# Fitting a nanobody to an acidic patch on a CdiI immunity protein

An exposed carboxylate is an awkward thing to bind. Water already serves it well, so a protein that covers it has to offer hydrogen bonds or a positive charge in return. The site on this target, a CdiI immunity protein domain-containing protein from the Rhizobium/Agrobacterium group, posed that problem right beside nonpolar side chains that call for quite different partners.

Target sequence: MNQDFYFLGQMIGGYLHQDMDLEADSVPEAISIFAGKADAATLEGVQVDMKTFLERYHNQAEEEFAKRFGHDFVPGEIGQSVGQFFAMVTTILDNPASYSSYLDESNTV

Starting nanobody: QVQLQESGGGLVQPGGSLRLSCAASGTGKLFNGMGWYRQAPGKERELVASIGVFGGTKYAESVEGRFTISRDNVKNTLYLQMNSLKPEDTAMYYCRDKARNSWGQGTQVTVSS

Predicted structure:
């Protein structure tokens, strides 16, 4: 169960795919839309899944993320590591309007 | 802010081809939804083609089947391949980062005998 990272997978598979191009022009915006529609249990589940993922995989996080979710999305597509991606998701889920700050970071990832 | 620079325009005969490029420079990367727009003299700027952050493409009816939008994340460059060009395609062509609402300076395409 926890090794499946169900809630994290729901966010990635549900919101980071081609159909979202109709509603979002960036990955941070797509995550903000998810944050506005998901219930509290789902949002907490994503946070717990991300924490558990990093604790379990450490230096193997990039390989393991790609293995589990790479058919939908990998953070490298937006110039981020898994750690950077999870930090961004945490921030946006806590405050959905904050997604716009990630549009201004053009040199750093 | 992303800074966008178009190139590849020029004078071409009807039926010819051109490939436009849009390079992100300064501190910008092309991670977002992007589009090519055009504006002919005396007309409104119109969407020609767009590519979404997740790869979905959309084309104006007038160019579908003739133009192809693509992106190279390694070179940080957006492209518009324009085939079977017509005099009606004559315009200034602009690239746009849709998330940031940032525009390039434009590159002129002129299709004439």
């Amino acid at each position: 169960m926890n090794q499946d990272f169900y809630f994290l997978g729901q966010m990635i598979g549900g919101y980071l795919h081609q159909d979202m191009d109709l509603e979002a022009d960036s990955v941070p915006e797509a995550i903000s839309i998810f944050a506005g529609k998901a219930d509290a249990a789902t949002l907490e589940g994503v946070q717990v899944d991300m924490k558990t993922f990093l604790e379990r995989y450490h230096n193997q996080a990039e390989e393991e993320f790609a293995k589990r979710f790479g058919h939908d999305f990998v953070p490298g597509e937006i110039g981020q590591s898994v750690g950077q991606f999870f930090a961004m998701v945490t921030t946006i889920l806590d405050n959905p309007a904050s997604y716009s700050s990630y549009l201004d970071e053009s040199n750093t990832v | 802010q992303v800074q966008l620079q178009e190139s590849g325009g020029g004078l071409v005969q009807p039926g010819g081809s051109l490939r436009l490029s849009c390079a992100a420079s300064g501190t910008g990367k092309l991670f977002n939804g992007m589009g090519w727009y055009r504006q002919a003299p005396g007309k409104e700027r119109e969407l020609v083609a767009s590519i979404g952050v997740f790869g979905g493409t959309k084309y104006a009816e007038s160019v579908e089947g003739r133009f192809t939008i693509s992106r190279d994340n390694v070179k940080n460059t957006l492209y518009l391949q324009m085939n079977s060009l017509k005099p009606e395609d004559t315009a200034m062509y602009y690239c746009r980062d849709k998330a940031r609402n940032s525009w390039g300076q434009g590159t002129q395409v002129t299709v004439s005998s």

The structures here were computed, and every effect on binding came from a computational assessment of the interface rather than an experiment. Numbering runs sequentially along each chain, with no antibody scheme.

In the starting model, the nanobody's CDR2 backbone hydrogen-bonded to the target's D21, while CDR1 and CDR3 met the target's D25. A script chose the substitutions, and each variant was built on the running best and compared with it.

## F54I

F54I greatly reduced predicted binding. The CDR2 phenylalanine had nestled against the target's L16, H17, M20, D21, V27 and A30, with its backbone hydrogen-bonded to D21. With isoleucine, no reliable pose emerged. A shorter, branched side chain probably could not cover the same surface as the flat ring.

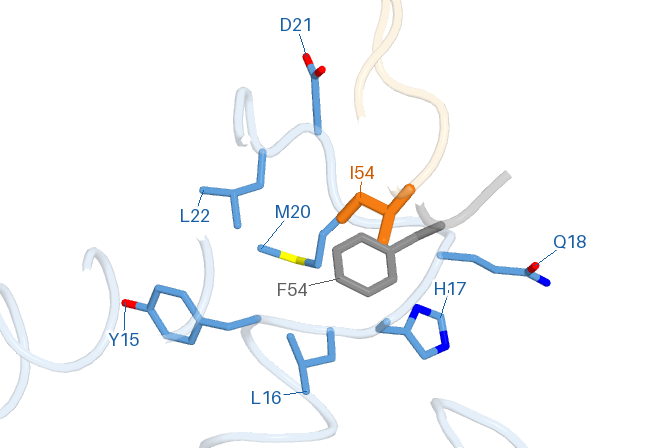
F54I near the target's L16, H17, M20 and D21, with the old side chain in gray, the new one in orange and target residues in blue. In every panel, a dashed line is a polar contact in that particular model; some don't hold up in repeat predictions, and the text doesn't count them.

## G56T

With G56T, predicted binding improved. Glycine at this CDR2 position had offered only a backbone hydrogen bond to the target's D21. Threonine kept it, added side-chain hydrogen bonds to D21 and to the backbone of the target's Q18, and rested against D21. The binder's F54 also gained contact with Q18. A hydroxyl can replace some of the water that a covered carboxylate loses, which may explain the gain. This variant became the running best.

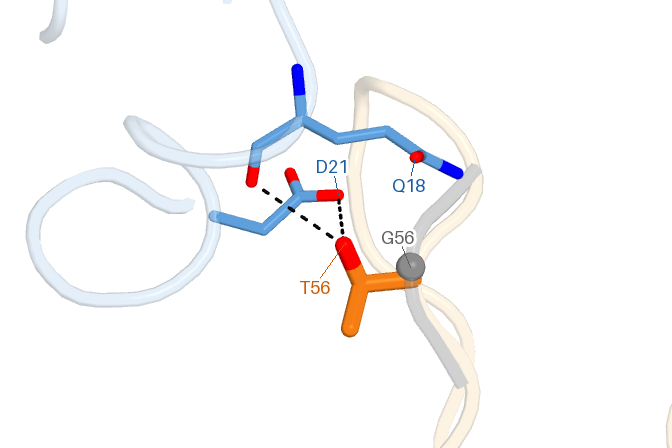
G56T beside the target's Q18 and D21.

## K29L + T56G + K98R

Predicted binding was sharply reduced by K29L + T56G + K98R. Restoring glycine at 56 removed the threonine's side-chain bonds, a likely part of the cost. In CDR3, arginine preserved K98's salt bridge to the target's D25, and in CDR1, leucine lost K29's faint contact with the target's E105. The individual effects could not be separated.

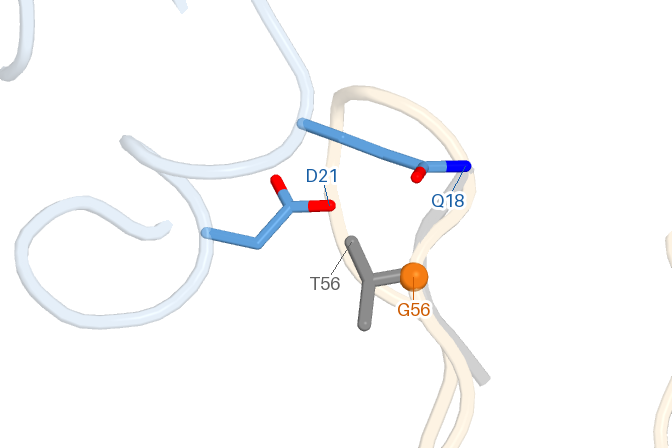
T56G beside the target's Q18 and D21.

## G55Q

G55Q brought a large reduction in predicted binding. This CDR2 glycine had hydrogen-bonded to the target's D21 through its backbone, and the variant could not be placed with confidence. Glycine allows close approach and unusual backbone angles, and glutamine may have denied the loop either one.

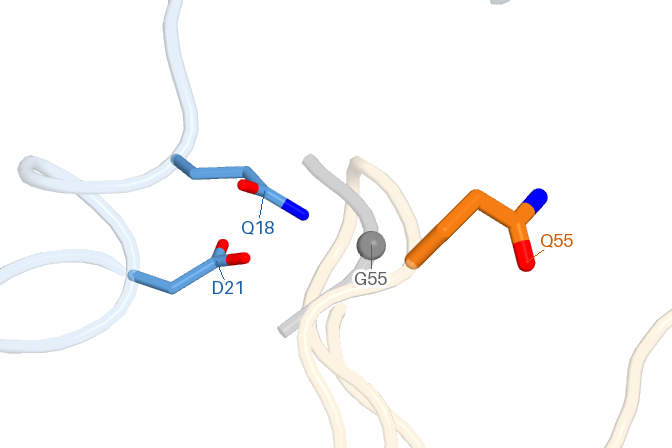
G55Q, laid onto the earlier design's pose, with the target's Q18 and D21.

## K29S + G52K + K98Y

For K29S + G52K + K98Y, predicted binding was greatly reduced, and no dependable pose remained. The variant put a long side chain at CDR2's G52, which had just grazed the target's D21, and removed the charge that paired with the target's D25. Either could have hurt, and the loss of lysine at 29 could not be excluded.

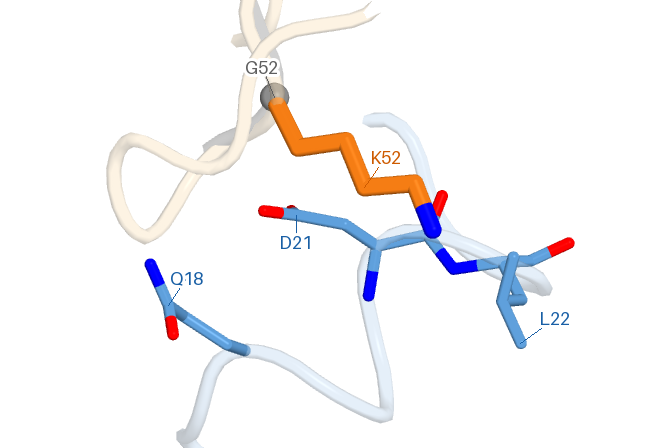
G52K, laid onto the earlier design's pose, with the target's Q18, D21 and L22.

## T27A + K29G + F31M

T27A + K29G + F31M, all in CDR1, reduced predicted binding. F31 had lain across the target's E77, I78 and G79, whereas methionine reached only I78. Binder positions 27 and 29 also lost their glancing contact with the target's E105. Thinner packing or a floppier loop could have been responsible.

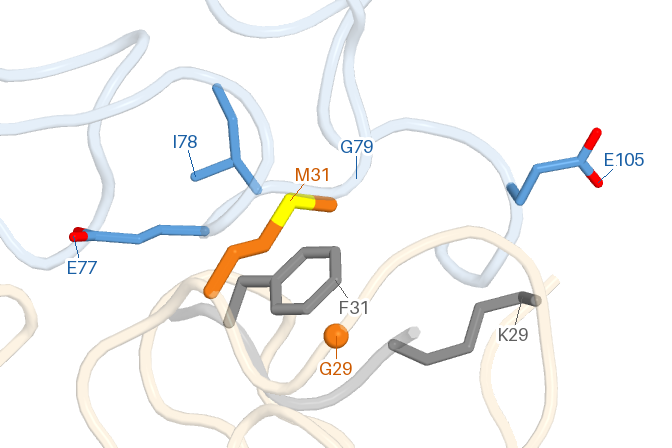
F31M and K29G near the target's E77, I78, G79 and E105.

## F31I

F31I left predicted binding essentially unchanged. Isoleucine kept the contact with the target's I78 but gave up E77 and G79, while the binder's F54 gained a backbone hydrogen bond to the target's Q18. An aromatic ring was apparently not required at 31. The running best retained phenylalanine.

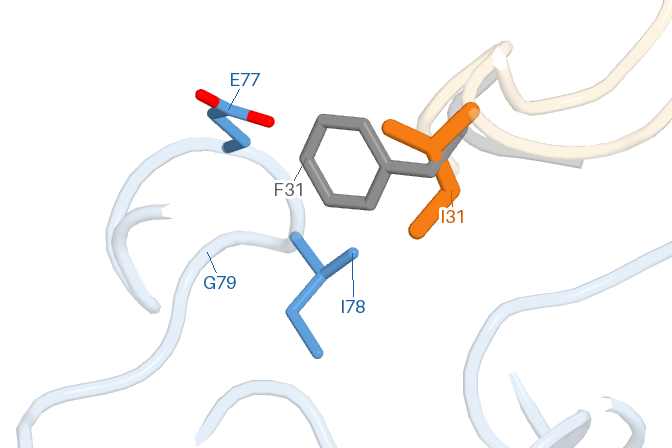
F31I beside the target's E77, I78 and G79.

## K29R + F31I + G33F

K29R + F31I + G33F strongly reduced predicted binding and yielded no trustworthy pose. Since F31I had been tolerated alone, suspicion fell on its companions. CDR1's G33 had made a backbone-to-backbone hydrogen bond with the target's D25, an approach that may leave too little room for a ring.

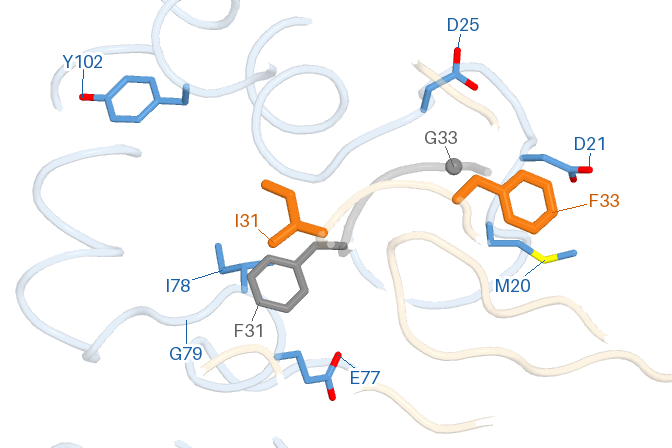
F31I and G33F with target residues including D21, D25, I78 and Y102.

## F31Y + N32F + F54V

A steep reduction in predicted binding followed F31Y + N32F + F54V, and the complex could not be modelled confidently. Valine removed the ring at 54, as isoleucine had, making it a plausible cause. The variant also added a hydroxyl at 31 and bulk at N32, which had only skimmed the target's D25 and S26.

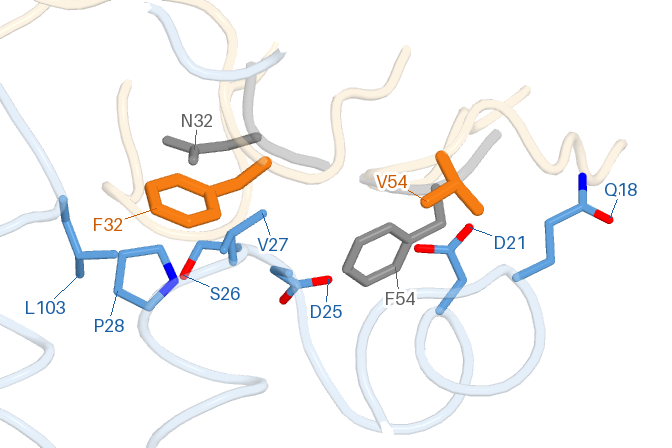
F54V and N32F, laid onto the earlier design's pose, near the target's D21, D25, S26 and V27.

## T27K

Predicted binding was effectively unchanged by T27K. Threonine had brushed the target's E105, and lysine brushed the target's V109 instead. This CDR1 position seemed to lie on the rim of the interface, where the added charge found no firm partner. The substitution was not kept at this step.

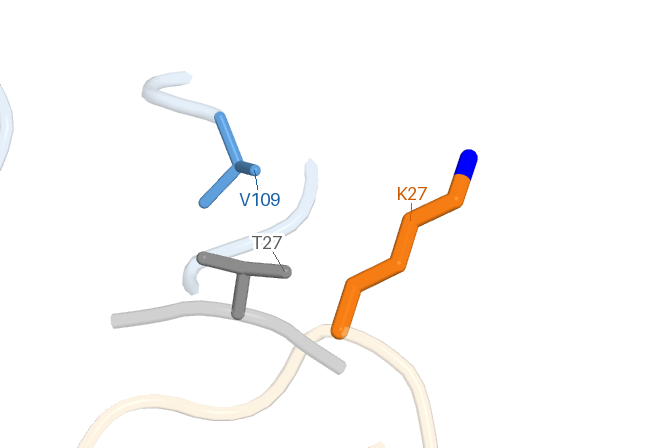
T27K near the target's V109.

## K29Q + F31L + T56S

K29Q + F31L + T56S reduced predicted binding. Serine preserved the hydrogen bonds to the target's D21 but lacked threonine's bond to the Q18 backbone. Leucine met the target's E77 and I78 but missed G79, and glutamine made only faint contact with that stretch. Small losses in both loops may have added up.

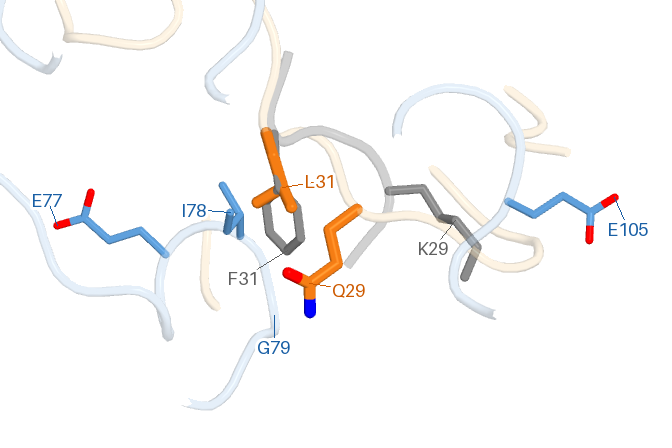
F31L and K29Q near the target's E77, I78, G79 and E105.

## F31M + G52R + K98H

With F31M + G52R + K98H, predicted binding was heavily reduced and no convincing pose was found. Arginine might look like a natural partner for the target's D21, but it may not have fitted in glycine's space. Histidine, usually neutral, was also a poor stand-in for lysine's charge, and the ring at 31 was gone too.

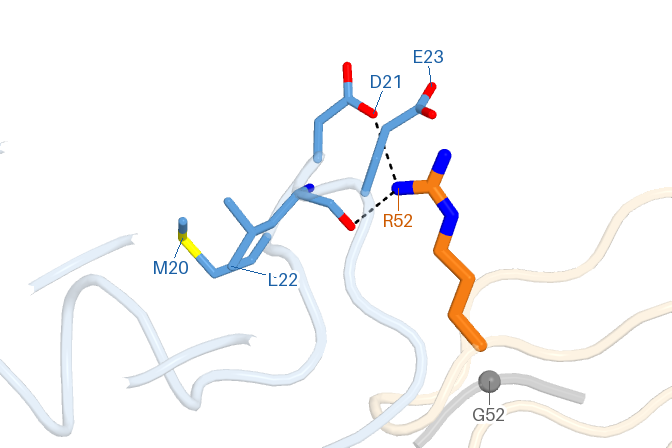
G52R near the target's M20, D21, L22 and E23.

## A99D

A99D alone greatly reduced predicted binding. The CDR3 alanine had sat against the target's D25, and the variant had no reliable pose. Placing one carboxylate against another probably caused repulsion, along with the cost of shielding both from water.

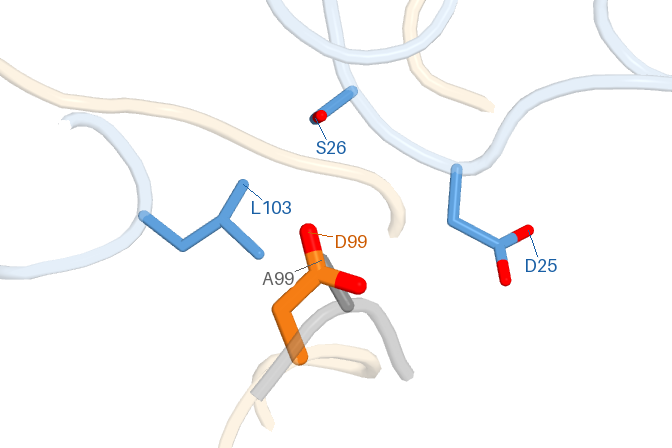
A99D near the target's D25, S26 and L103.

## F31L

F31L reduced predicted binding. Leucine held on to the target's I78 and lost E77 and G79, just as isoleucine had without penalty. The contacts at this position did not explain why the two isomers differed.

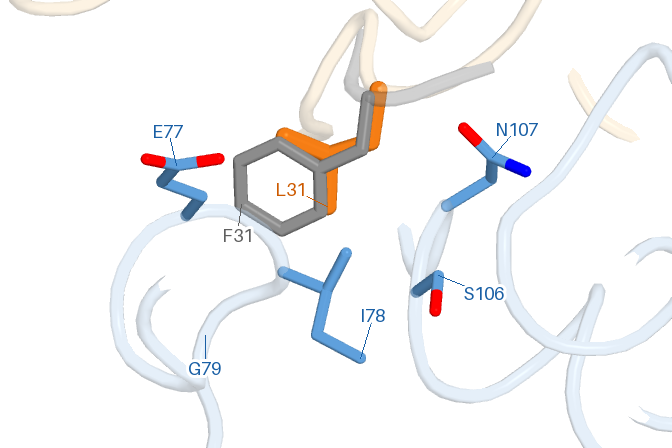
F31L with the target's E77, I78, G79, S106 and N107.

## G33A + V53A + T56G

Predicted binding was reduced with G33A + V53A + T56G. A33 kept its backbone bond to the target's D25 and added packing there, but trimming CDR2's V53 lost packing on that same aspartate. The threonine's side-chain bonds disappeared, as did K98's salt bridge and F31's contact with the target's E77. Undoing G56T probably contributed.

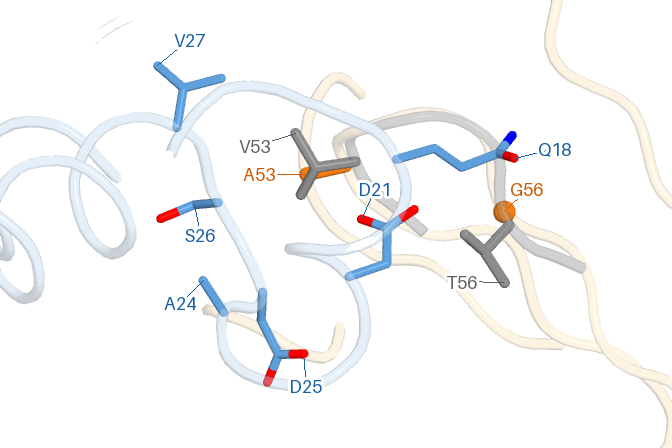
V53A and T56G near the target's Q18, D21, D25 and S26.

## T27V + G52F + F54L

T27V + G52F + F54L sharply reduced predicted binding, and the modelled nanobody shifted. The new F52 lay on the target's E23, A24 and D25, while L54 reached only the target's L16 and L22. The binder's V53 and G55 lost their backbone bonds to D21, and valine at 27 made no lasting contact. New contacts, including a backbone bond from V53 to the target's A24, apparently could not replace the original CDR2 fit.

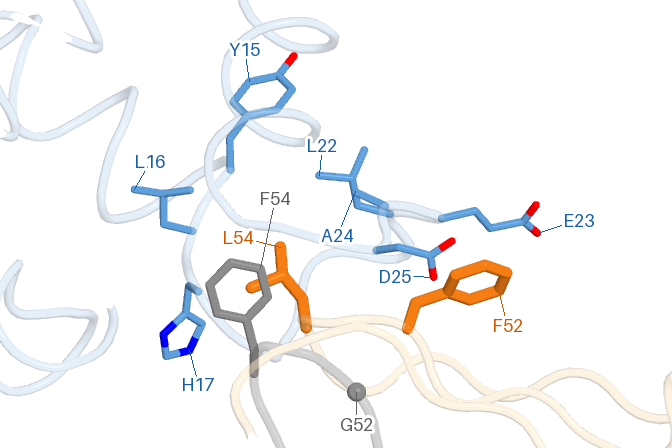
F54L and G52F with target residues including L16, L22, E23, A24 and D25.

## T27K + G33A + T57L

T27K + G33A + T57L improved predicted binding. Alanine's methyl group rested on the target's D25 while the backbone hydrogen bond survived. K27 only grazed the target's N107, and CDR2 position 57 had no consistent target contact before or after.

The added packing was a plausible source of the gain, but G33A was never tested alone, and leucine could have acted indirectly. The improvement came despite the loss of K98's salt bridge and of F54's contact with the target's Q18. All three substitutions were carried into the running best.

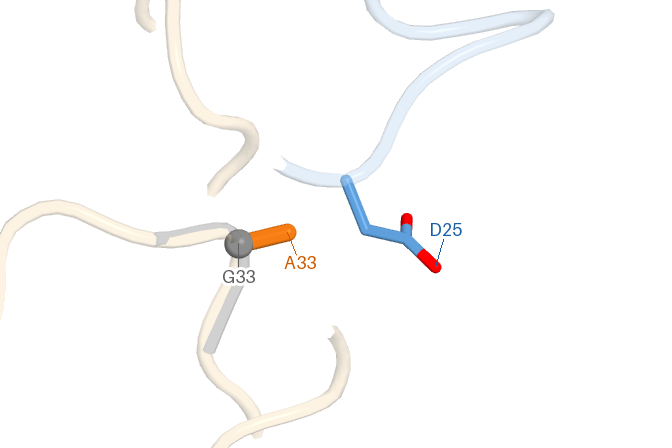
G33A beside the target's D25.

## K98Y

K98Y caused a large reduction in predicted binding. Lysine by now made only slight contact with the target's D25. Tyrosine pressed against it, and the binder's F54 regained contact with the target's Q18, so lost contacts did not explain the result. A positive charge near this acidic surface may have helped even without a salt bridge, or the ring may have fitted poorly.

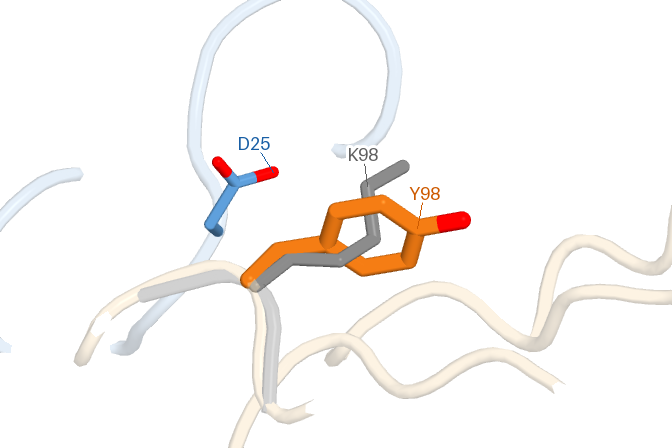
K98Y beside the target's D25.

## G52N + G55L + R100L

G52N + G55L + R100L greatly reduced predicted binding and left the pose unresolved. Both CDR2 glycines near the target's D21 acquired side chains, a change already costly at 55. CDR3 also lost the arginine that had lain against the target's L103 and hydrogen-bonded to its backbone. No one substitution could be singled out.

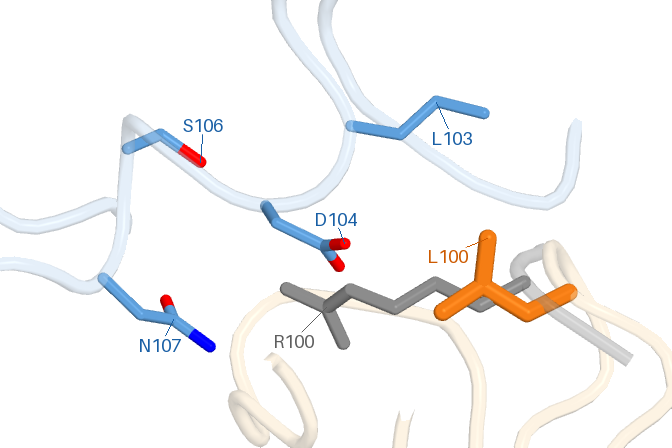
R100L near the target's L103, D104, S106 and N107.

## The resulting design

The best design overall carried T27K + G33A + G56T + T57L. Its predicted binding was greatly improved over the start, though the modelled interface was only moderately confident.

Final nanobody: QVQLQESGGGLVQPGGSLRLSCAASGKGKLFNAMGWYRQAPGKERELVASIGVFGTLKYAESVEGRFTISRDNVKNTLYLQMNSLKPEDTAMYYCRDKARNSWGQGTQVTVSS

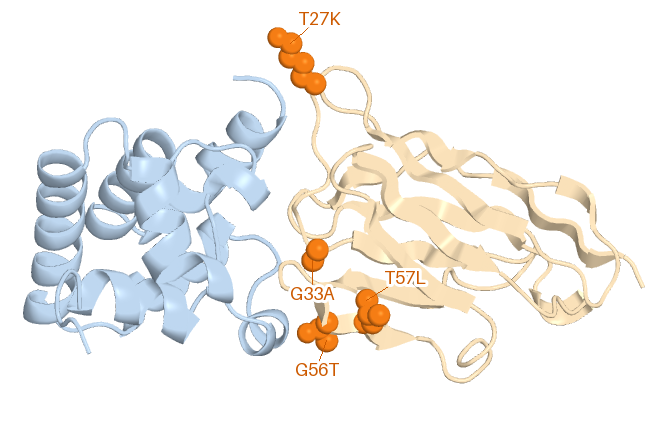
The whole final complex, with the target in pale blue, the binder in pale orange and side chains that differ from the start as orange spheres.

## What this target wants from a binder

The predictions favor a CDR2 fitted closely around the target's D21. That means backbone hydrogen bonds from binder positions 53 to 56, phenylalanine at 54 against the patch around the target's L16, M20 and V27, glycine at 55, and threonine at 56 bonding to D21 and the Q18 backbone.

Around the target's D25, they favor compact nonpolar residues: alanine or glycine at binder position 33, valine at 53 and alanine at 99, with lysine nearby at 98. Phenylalanine or isoleucine at 31 suits the target's I78. R100 reaches the target's L103, although its contribution, like that of V53, was never isolated.

The clearest things to avoid, by these predictions, are an aliphatic replacement at 54, a sizeable side chain at 55, tyrosine at 98 and an acid at 99. Enlarging G52 or placing a ring at 33 also fared badly, but only in combinations. Near these aspartates, the modelled binding responded better to small additions that preserved the backbone hydrogen bonds than to large ones.